# An antibody Fv on an acidic face of bacterial ferredoxin

The starting design was an antibody Fv that sat across an acidic helix of a bacterial ferredoxin and the loops on either side. All structures and outcomes here were computed rather than measured, and real binding may differ.

Target: MPKITLLKDDKEYILDAEIGENILEIALANDIEIQHNCGGVCACSTCHIHVLDGMENLSELTDEEEEQLDEAWDLSLDSRLSCQCVVSGDAKVKVIN

Starting design: VH: QVQLVQSGAEVKKPGSSVKVSCKASGGSFSVSVISWVRQAPGQGLEWMGWIFVLYDSTNYAQKFQGRVIITADESSNTAYMELNSLKSEDTAVYYCAKDRLHRSVGPIRTITFFIHIWGQGTMVTVSS VL: DIVLTQTPLSLPVSLGDQASISCRSSQSLLDSDGNNWLHWYLQKPGQSPKLLIYKASNRESGVPDRFSGSGSGTDFTLKISRVEAEDLGVYFCSQSLENSPYTFGAGTKLELK

In silico complex, binder last:
């Protein structure tokens, strides 16, 4: 069972995940808010996270995700959209919005 | 939305230099790749080089190596291209462009990019 | 440097015609991950180029579905299923293969007969 470490507002959460869930779904199921103005369908960049560890345990970026991220504020080379990060193992992420 | 606004047209004499500015708005300038491309009148497009702002890392086309300097100023979200020792053959429209990144997430992480958003162009005329 | 050869250099059409533009690369643009680093741009008269198709076949957001790209390796094609007046201009292919300087094709002018 993957463990997802999520940092938000200087707090650390260690969450159990099922393989095949995305980071946005995992956070919301545990009452941790991540902004998701488009409803998690890769049509905005508000579910922006930075991946601090375990990028290889998240699904590949699609061109659609890269397009949305290109206009995000506080973008880093480890930036992802949480709604597009399907989990296959442990990862550590930081909520940006 | 990302927008690039370039400095105005310039008329220069042979042997002088020109420095064209490219101000970005929208997006995150610090992780941007900015390319410079020129187009002589009635001709095709010629890539001059890029800067990866985060690393302050440049790559110049061999033809321009030694004559072009590409820089970026993060405090003003502005990239610059300076072309020295101007010749009449350097008469062209000079474009800045922002590249889109493509990142892999596998064990060997790579970053590739391609030109996405173009500025409006800056005409530089070199004549005696 | 990677040479891109576009054909034809001039393509006269009537509105509503199908148009097809070829771009041939001097070396393969296919990387080990299966991506073709070939892109298509349209430059309308008096304007900057605009991205139409990236990575051979992916339509940029906002580009009409009458534009399609195809091909792999060294041979690529841009098709316009029904040419409209706003499609007139010069089409450039470009490559951004890793570790190579970017290069452009010479352009194909799409113009009315």
């Amino acid at each position: 069972m993957p463990k997802i470490t999520l940092l938000k507002d200087d707090k650390e959460y260690i969450l159990d995940a099922e393989i095949g869930e995305n980071i946005l779904e995992i956070a919301l199921a545990n009452d941790i808010e991540i902004q998701h103005n488009c409803g998690g369908v890769c049509a905005c960049s508000t579910c922006h996270i930075h991946v601090l560890d375990g990028m290889e345990n998240l699904s590949e970026l699609t061109d659609e995700e890269e397009e949305q991220l290109d206009e995000a504020w506080d973008l880093s080379l480890d930036s992802r959209l949480s709604c597009q990060c399907v989990v296959s193992g442990d990862a550590k992420v930081k909520v940006i919005n | 939305q990302v927008q690039l606004v370039q400095s105005g047209a310039e008329v220069k004499k042979p042997g002088s230099s020109v420095k064209v500015s490219c101000k970005a708005s929208g997006g995150s300038f610090s992780v941007s790749v900015i390319s410079w491309v020129r187009q002589a009148p009635g001709q095709g497009l010629e890539w001059m080089g890029w800067i990866f702002v985060l690393y302050d890392s440049t790559n110049y086309a061999q033809k321009f190596q030694g004559r072009v300097i590409i820089t970026a100023d993060e405090s003003s979200n502005t990239a610059y291209m300076e072309l020295n020792s101007l010749k009449s053959e350097d008469t062209a429209v000079y474009y800045c462009a922002k590249d889109r990144l493509h990142r892999s997430v596998g064990p060997i992480r790579t970053i590739t990019f391609f030109i996405h958003i173009w500025g409006q162009g800056t005409m530089v005329t070199v004549s005696s | 440097d990677i040479v891109l050869t576009q054909t034809p250099l001039s393509l006269p059409v009537s509105l509503g015609d199908q148009a097809s533009i070829s771009c041939r690369s001097s070396q393969s643009l296919l990387d080990s991950d299966g991506n073709n680093w070939l892109h298509w741009y349209l430059q309308k008269p008096g304007q900057s180029p605009k991205l139409l198709i990236y990575k051979a076949s992916n339509r940029e957001s906002g580009v009409p579905d009458r534009f399609s790209g195809s091909g792999s390796g060294t041979d690529f094609t841009l098709k316009i299923s029904r040419v409209e007046a706003e499609d007139l201009g010069v089409y450039f292919c470009s490559q951004s293969l890793e570790n190579s300087p970017y290069t452009f094709g010479a352009g194909t002018k799409l113009e009315l007969k």

The prefixes H: and L: mark the binder's heavy and light chains, and unprefixed residues belong to the target. Numbering runs sequentially along each chain.

H:Ser28 of CDR-H1 hydrogen-bonded to the backbone of the loop following the helix, and hydrophobic side chains from CDR-H2 and CDR-H3 gathered around Leu77. CDR-H3 also formed salt bridges to Glu66, Asp70 and Asp78, while CDR-L2 met Asp63 at the start of the helix.

## CDR-H3 and CDR-L2 along the helix

Step 1, H:Leu101→Phe, was computed to be unfavorable, and the starting design remained the parent. This CDR-H3 leucine had only grazed Glu66 and Leu77. The mutant could not be placed reliably, so its contacts offered no explanation.

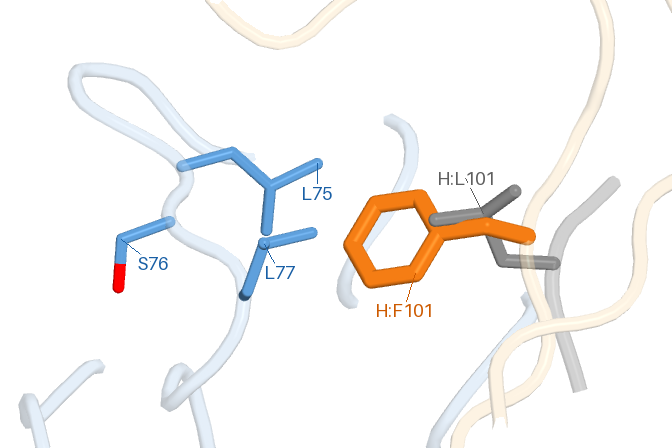
H:Leu101→Phe near Leu75, Ser76 and Leu77, with the old side chain gray, the new one orange and target residues blue. Only one of the repeated predictions is pictured each time, with dashes for its possible hydrogen bonds; the text goes by what most predictions agree on, which may be fewer bonds.

Step 2, L:Asn58→Lys in CDR-L2, was computed to be favorable and gave the new parent. Where the asparagine had scarcely reached Asp63, lysine packed against it and formed a salt bridge. Its extra length and positive charge probably suited this acidic end of the helix.

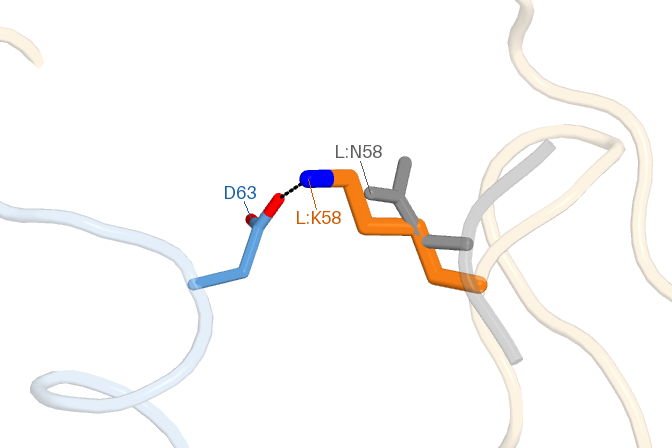
L:Asn58→Lys beside Asp63.

In step 3, L:Tyr54→Gln came out about neutral and was not kept. Glutamine only brushed Asp63, against which the CDR-L2 tyrosine had packed, while H:Arg103 gained packing on Leu61. Either the ring contributed little or the two changes offset each other.

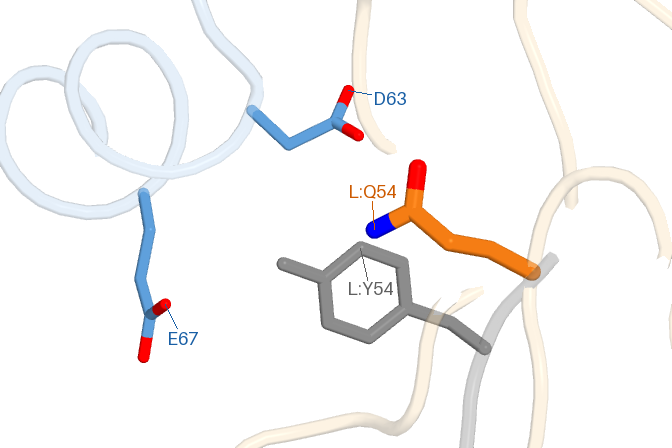
L:Tyr54→Gln with Asp63 and Glu67.

Step 4 combined H:Ser28→Leu, H:Lys98→Asn and H:Arg103→Trp, a set computed to be strongly unfavorable and discarded. In the parent, H:Ser28 had hydrogen-bonded to the target backbone and H:Lys98 had paired with Asp70. H:Arg103 had formed a salt bridge to Glu66 and hydrogen bonds to the backbone of Leu77 and Ser79. No dependable pose emerged. Removing a hydroxyl and two positive charges plausibly hurt, but no single mutation could be blamed.

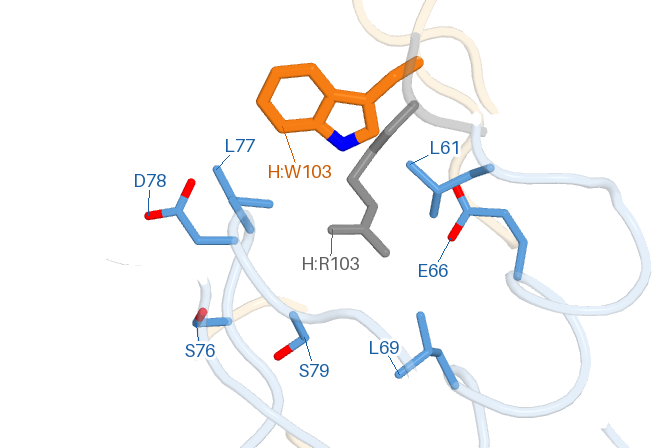
H:Arg103→Trp laid onto the parent's pose, near Glu66, Leu77 and Ser79.

H:Asp99→Glu, in step 5, was computed to be favorable and was carried forward. The CDR-H3 aspartate had lain at the fringe of Asp70, and the longer glutamate made no persistent target contact. The contacts did not explain the gain.

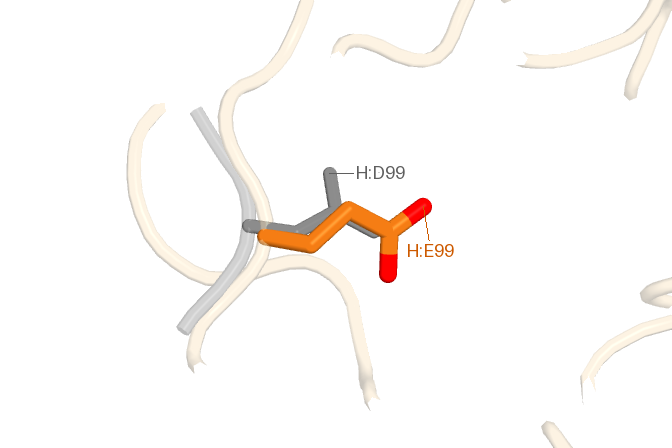
H:Asp99→Glu, with no target residue close enough to be drawn.

## The heavy chain around Leu75 and Leu77

Step 6 introduced H:Val31→Ser in CDR-H1, which was computed to be highly unfavorable, so the parent stood. Valine had packed against Leu75, Ser76 and Leu77. Serine merely skimmed the leucines, and H:Ser28 lost its hydrogen bond to Ala72. A branched, nonpolar side chain here probably helped seat CDR-H1 against the target loop.

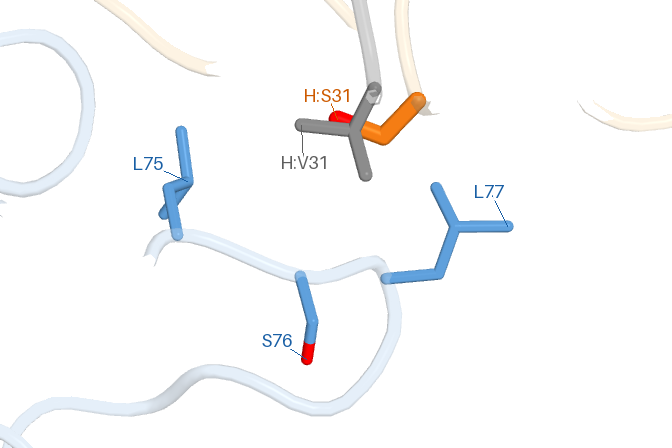
H:Val31→Ser facing Leu75, Ser76 and Leu77.

For step 7, H:Ser28→Met, the computed effect was strongly unfavorable, and the mutation was dropped. Methionine still packed on Leu75, but the serine's hydrogen bonds to the backbone of Ala72, Asp74 and Leu75 were gone. H:Val31 also stopped packing on Ser76 and Leu77. Hydrophobic bulk apparently could not replace a small hydroxyl nestled against the main chain.

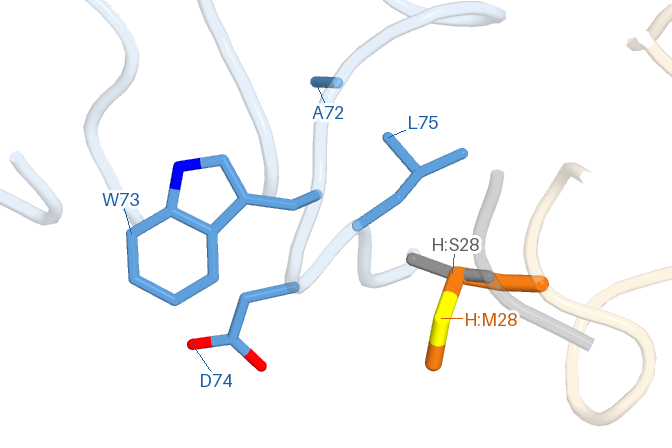
H:Ser28→Met beside the loop from Ala72 to Leu75.

Together, H:Phe52→Ser, H:Leu54→Ile and H:Arg100→Thr in step 8 were computed to be very unfavorable and were not retained. Both CDR-H2 residues had rested on Leu77, while H:Arg100 had lain against Glu67 and Asp70, forming a salt bridge to the former. With the mutant's placement uncertain, lost hydrophobic cover and lost charge were both possible causes.

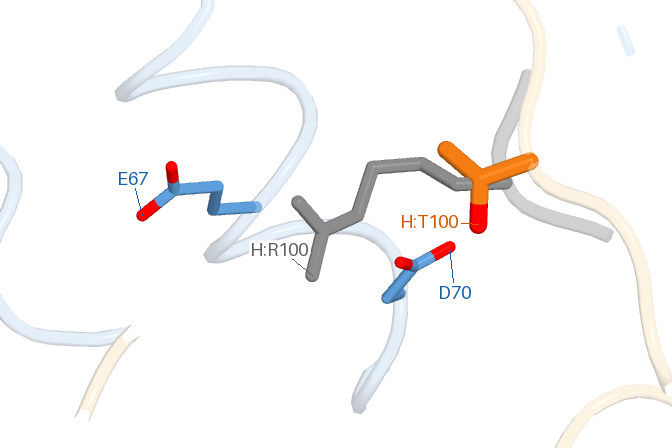
H:Arg100→Thr superimposed on the parent's pose, with Glu67 and Asp70.

Step 9 made H:Phe52→Pro, H:Tyr55→Gly and H:Arg103→Lys; computed to be strongly unfavorable, it left the parent in place. It removed two aromatic rings that had packed on Leu77, and no clear binding mode remained. Lysine preserved the charge that had paired with Glu66, but probably could not match arginine's hydrogen bonding to the backbone. These effects could not be separated.

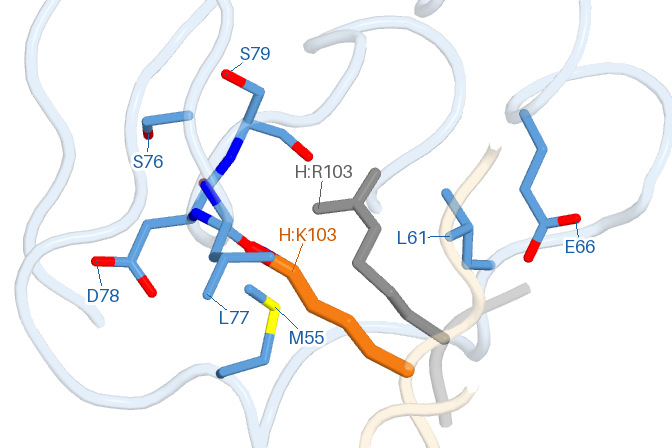
H:Arg103→Lys among Leu61, Glu66, Leu77 and Ser79.

Step 10 paired H:Leu101→Phe with H:Ser104→Thr, and the pair was computed to be favorable, becoming the parent. Phenylalanine packed on Leu77, which leucine had hardly reached, and threonine, like serine, just brushed Glu60. H:Arg103 gained packing on Leu61, whereas H:Val31 lost its packing on Ser76 and Leu77, suggesting that those valine contacts were dispensable.

An extra ring against Leu77 made chemical sense, yet the same mutation alone had been unfavorable in step 1. The difference could have come from the threonine or from the mutations accepted in between.

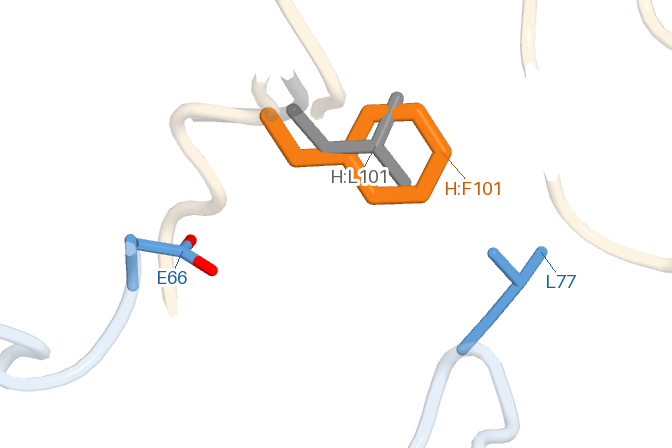
H:Leu101→Phe with Glu66 and Leu77.

In step 11, H:Ile111→Leu made essentially no computed difference and was left behind. Leucine touched Leu77 more lightly than the CDR-H3 isoleucine had, so close packing from this position seemed to matter little.

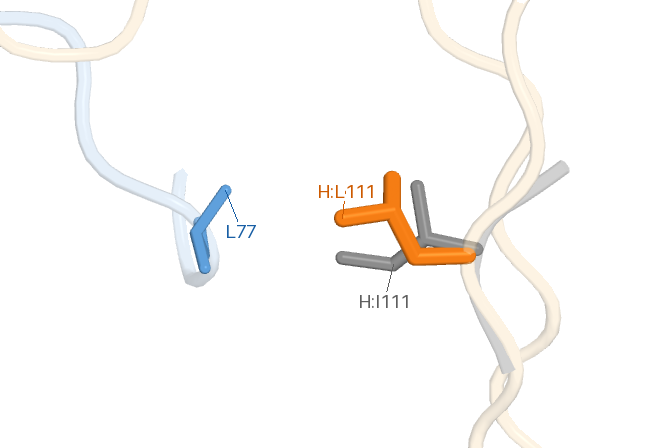
H:Ile111→Leu next to Leu77.

## CDR-L2 at Asp63 and Glu64

Step 12 brought H:Ser32→Ala, H:Thr112→Arg and L:Tyr54→Gln, which were computed to be favorable as a group and all entered the parent. Neither heavy-chain position held a lasting target contact before or after. Glutamine again loosened the contact with Asp63, and L:Lys58 switched its salt bridge from Asp63 to Glu64. The glutamine alone had been neutral earlier. Added positive charge might have helped against so acidic a protein, but the contacts did not identify the source of the gain.

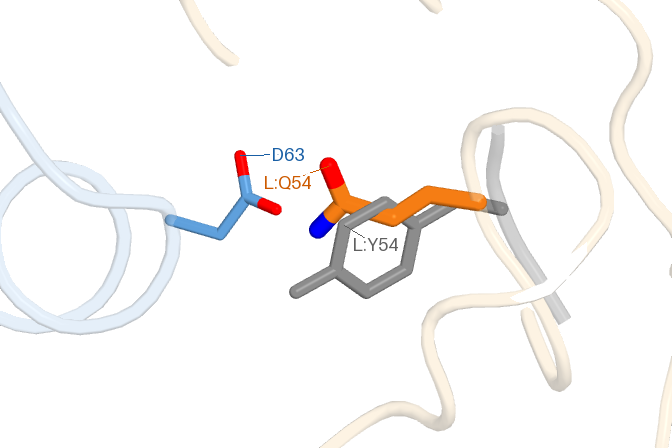
L:Tyr54→Gln beside Asp63.

## The helix and its flanking loops

H:Val105→Arg, step 13, was computed to be unfavorable by a wide margin and was rejected. The CDR-H3 valine had packed against Met55 and Glu60, with its own backbone hydrogen-bonded to Glu60. The arginine variant had no well-defined pose. Despite the nearby acid, this site probably suited a compact, nonpolar side chain better than a long, charged one.

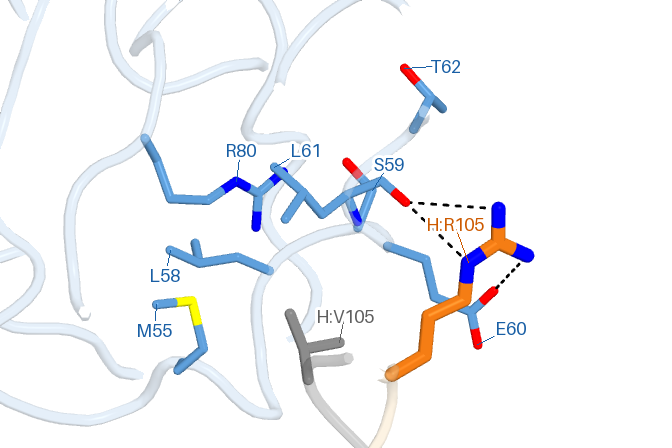
H:Val105→Arg near Met55, Glu60, Leu61 and Arg80.

Step 14, comprising H:Arg100→Tyr, H:Arg109→Tyr and L:Ser61→Ala, was computed to be highly unfavorable and was not adopted. In the parent, H:Arg100 had packed on Glu67 and paired with Asp70, and H:Arg109 had packed on Met55 and paired with Asp78. The framework residue L:Ser61 had hydrogen-bonded to Glu67. The mutant's position was unresolved, but its new side chains could supply neither the salt bridges nor the serine's hydrogen bond, a likely reason for the result.

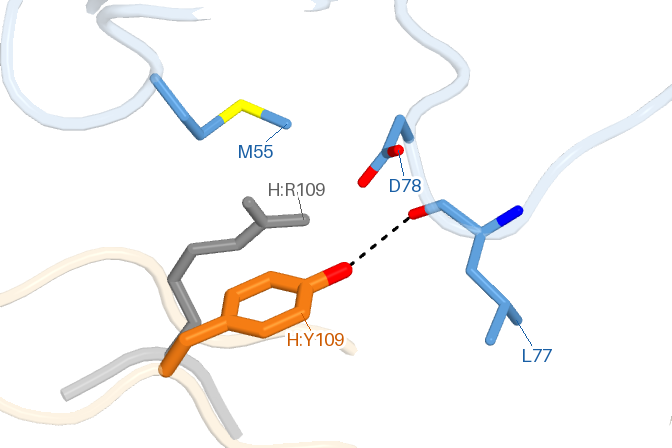
H:Arg109→Tyr with Met55, Leu77 and Asp78.

In step 15, H:Ser28→His was computed to be strongly unfavorable, and the serine stayed. No trustworthy pose was obtained. Histidine can form hydrogen bonds, so alongside the methionine result this suggested that reaching the backbone of Ala72, Asp74 and Leu75 took small size as well as polarity.

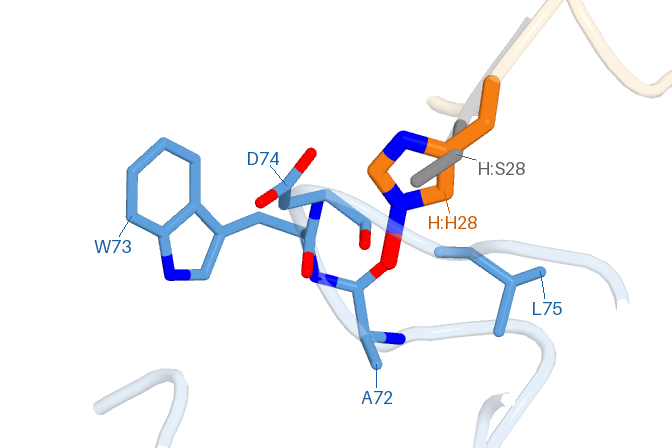
H:Ser28→His by Ala72, Trp73, Asp74 and Leu75.

Step 16 joined H:Gly27→Glu, H:Tyr55→Phe and H:Arg109→Tyr; the computed outcome was very unfavorable, and the parent was kept. The CDR-H1 glycine had lightly touched Asp70, Glu71, Ala72 and Trp73, so glutamate risked both crowding and charge repulsion. H:Tyr55 had packed on Leu77, as phenylalanine might also do, but tyrosine could not replace the salt bridge from H:Arg109 to Asp78. Without a reliable structure, each mutation's share remained unknown.

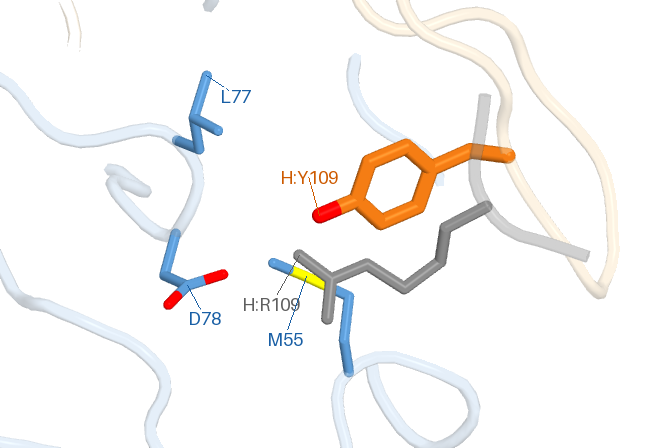
H:Arg109→Tyr alongside Met55, Leu77 and Asp78.

H:Arg103→Lys, H:His116→Tyr and L:Gln54→Arg, in step 17, were computed to be strongly unfavorable and were set aside. H:Arg103 had linked Leu61, Glu66 and the backbone of Leu77 and Ser79, H:His116 had hydrogen-bonded to Asp70, and L:Gln54 had grazed Asp63. This variant could not be positioned with any certainty. Every set replacing H:Arg103 fared badly, although that residue was never changed alone.

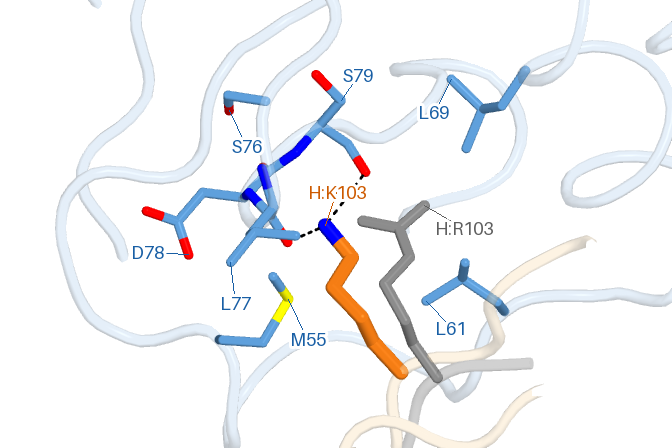
H:Arg103→Lys near Leu61, Leu77, Asp78 and Ser79.

## The whole interface

The best design overall was the parent established in step 12: VH: QVQLVQSGAEVKKPGSSVKVSCKASGGSFSVAVISWVRQAPGQGLEWMGWIFVLYDSTNYAQKFQGRVIITADESSNTAYMELNSLKSEDTAVYYCAKERFHRTVGPIRTIRFFIHIWGQGTMVTVSS VL: DIVLTQTPLSLPVSLGDQASISCRSSQSLLDSDGNNWLHWYLQKPGQSPKLLIQKASKRESGVPDRFSGSGSGTDFTLKISRVEAEDLGVYFCSQSLENSPYTFGAGTKLELK

It carried H:Ser32→Ala, H:Asp99→Glu, H:Leu101→Phe, H:Ser104→Thr, H:Thr112→Arg, L:Tyr54→Gln and L:Asn58→Lys. It was computed to be far more favorable than the start, with moderate confidence in the predicted interface. L:Glu60 still lay near the like-charged Glu67.

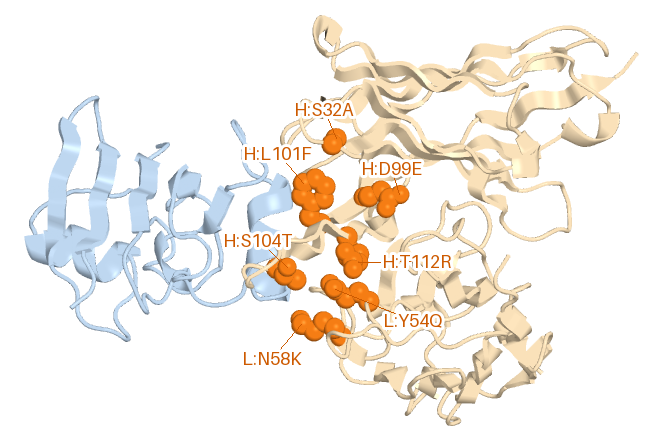
The final complex, with the target pale blue, the binder pale orange and side chains that differ from the start as orange spheres.

The predictions favored a binder that fitted the target's loops closely and met its acids with well-placed positive charges. Single mutations gave the clearest support to a small hydroxyl at H:Ser28, compact nonpolar side chains at H:Val31 and H:Val105, and a cation at L:Lys58 near Asp63 and Glu64. Combined mutations pointed less directly to hydrophobic cover for Leu77 from H:Phe52, H:Leu54, H:Tyr55 and, depending on context, H:Phe101. They likewise supported H:Lys98 and H:Arg100 at Asp70, H:Arg109 at Asp78, and H:Arg103 spanning helix and loop.

The predictions disfavored enlarging H:Ser28, making H:Val31 small and polar, and sets that stripped away the salt bridges or the rings around Leu77. Even on this acidic target, they also disfavored gaining a positive charge by putting arginine in place of H:Val105.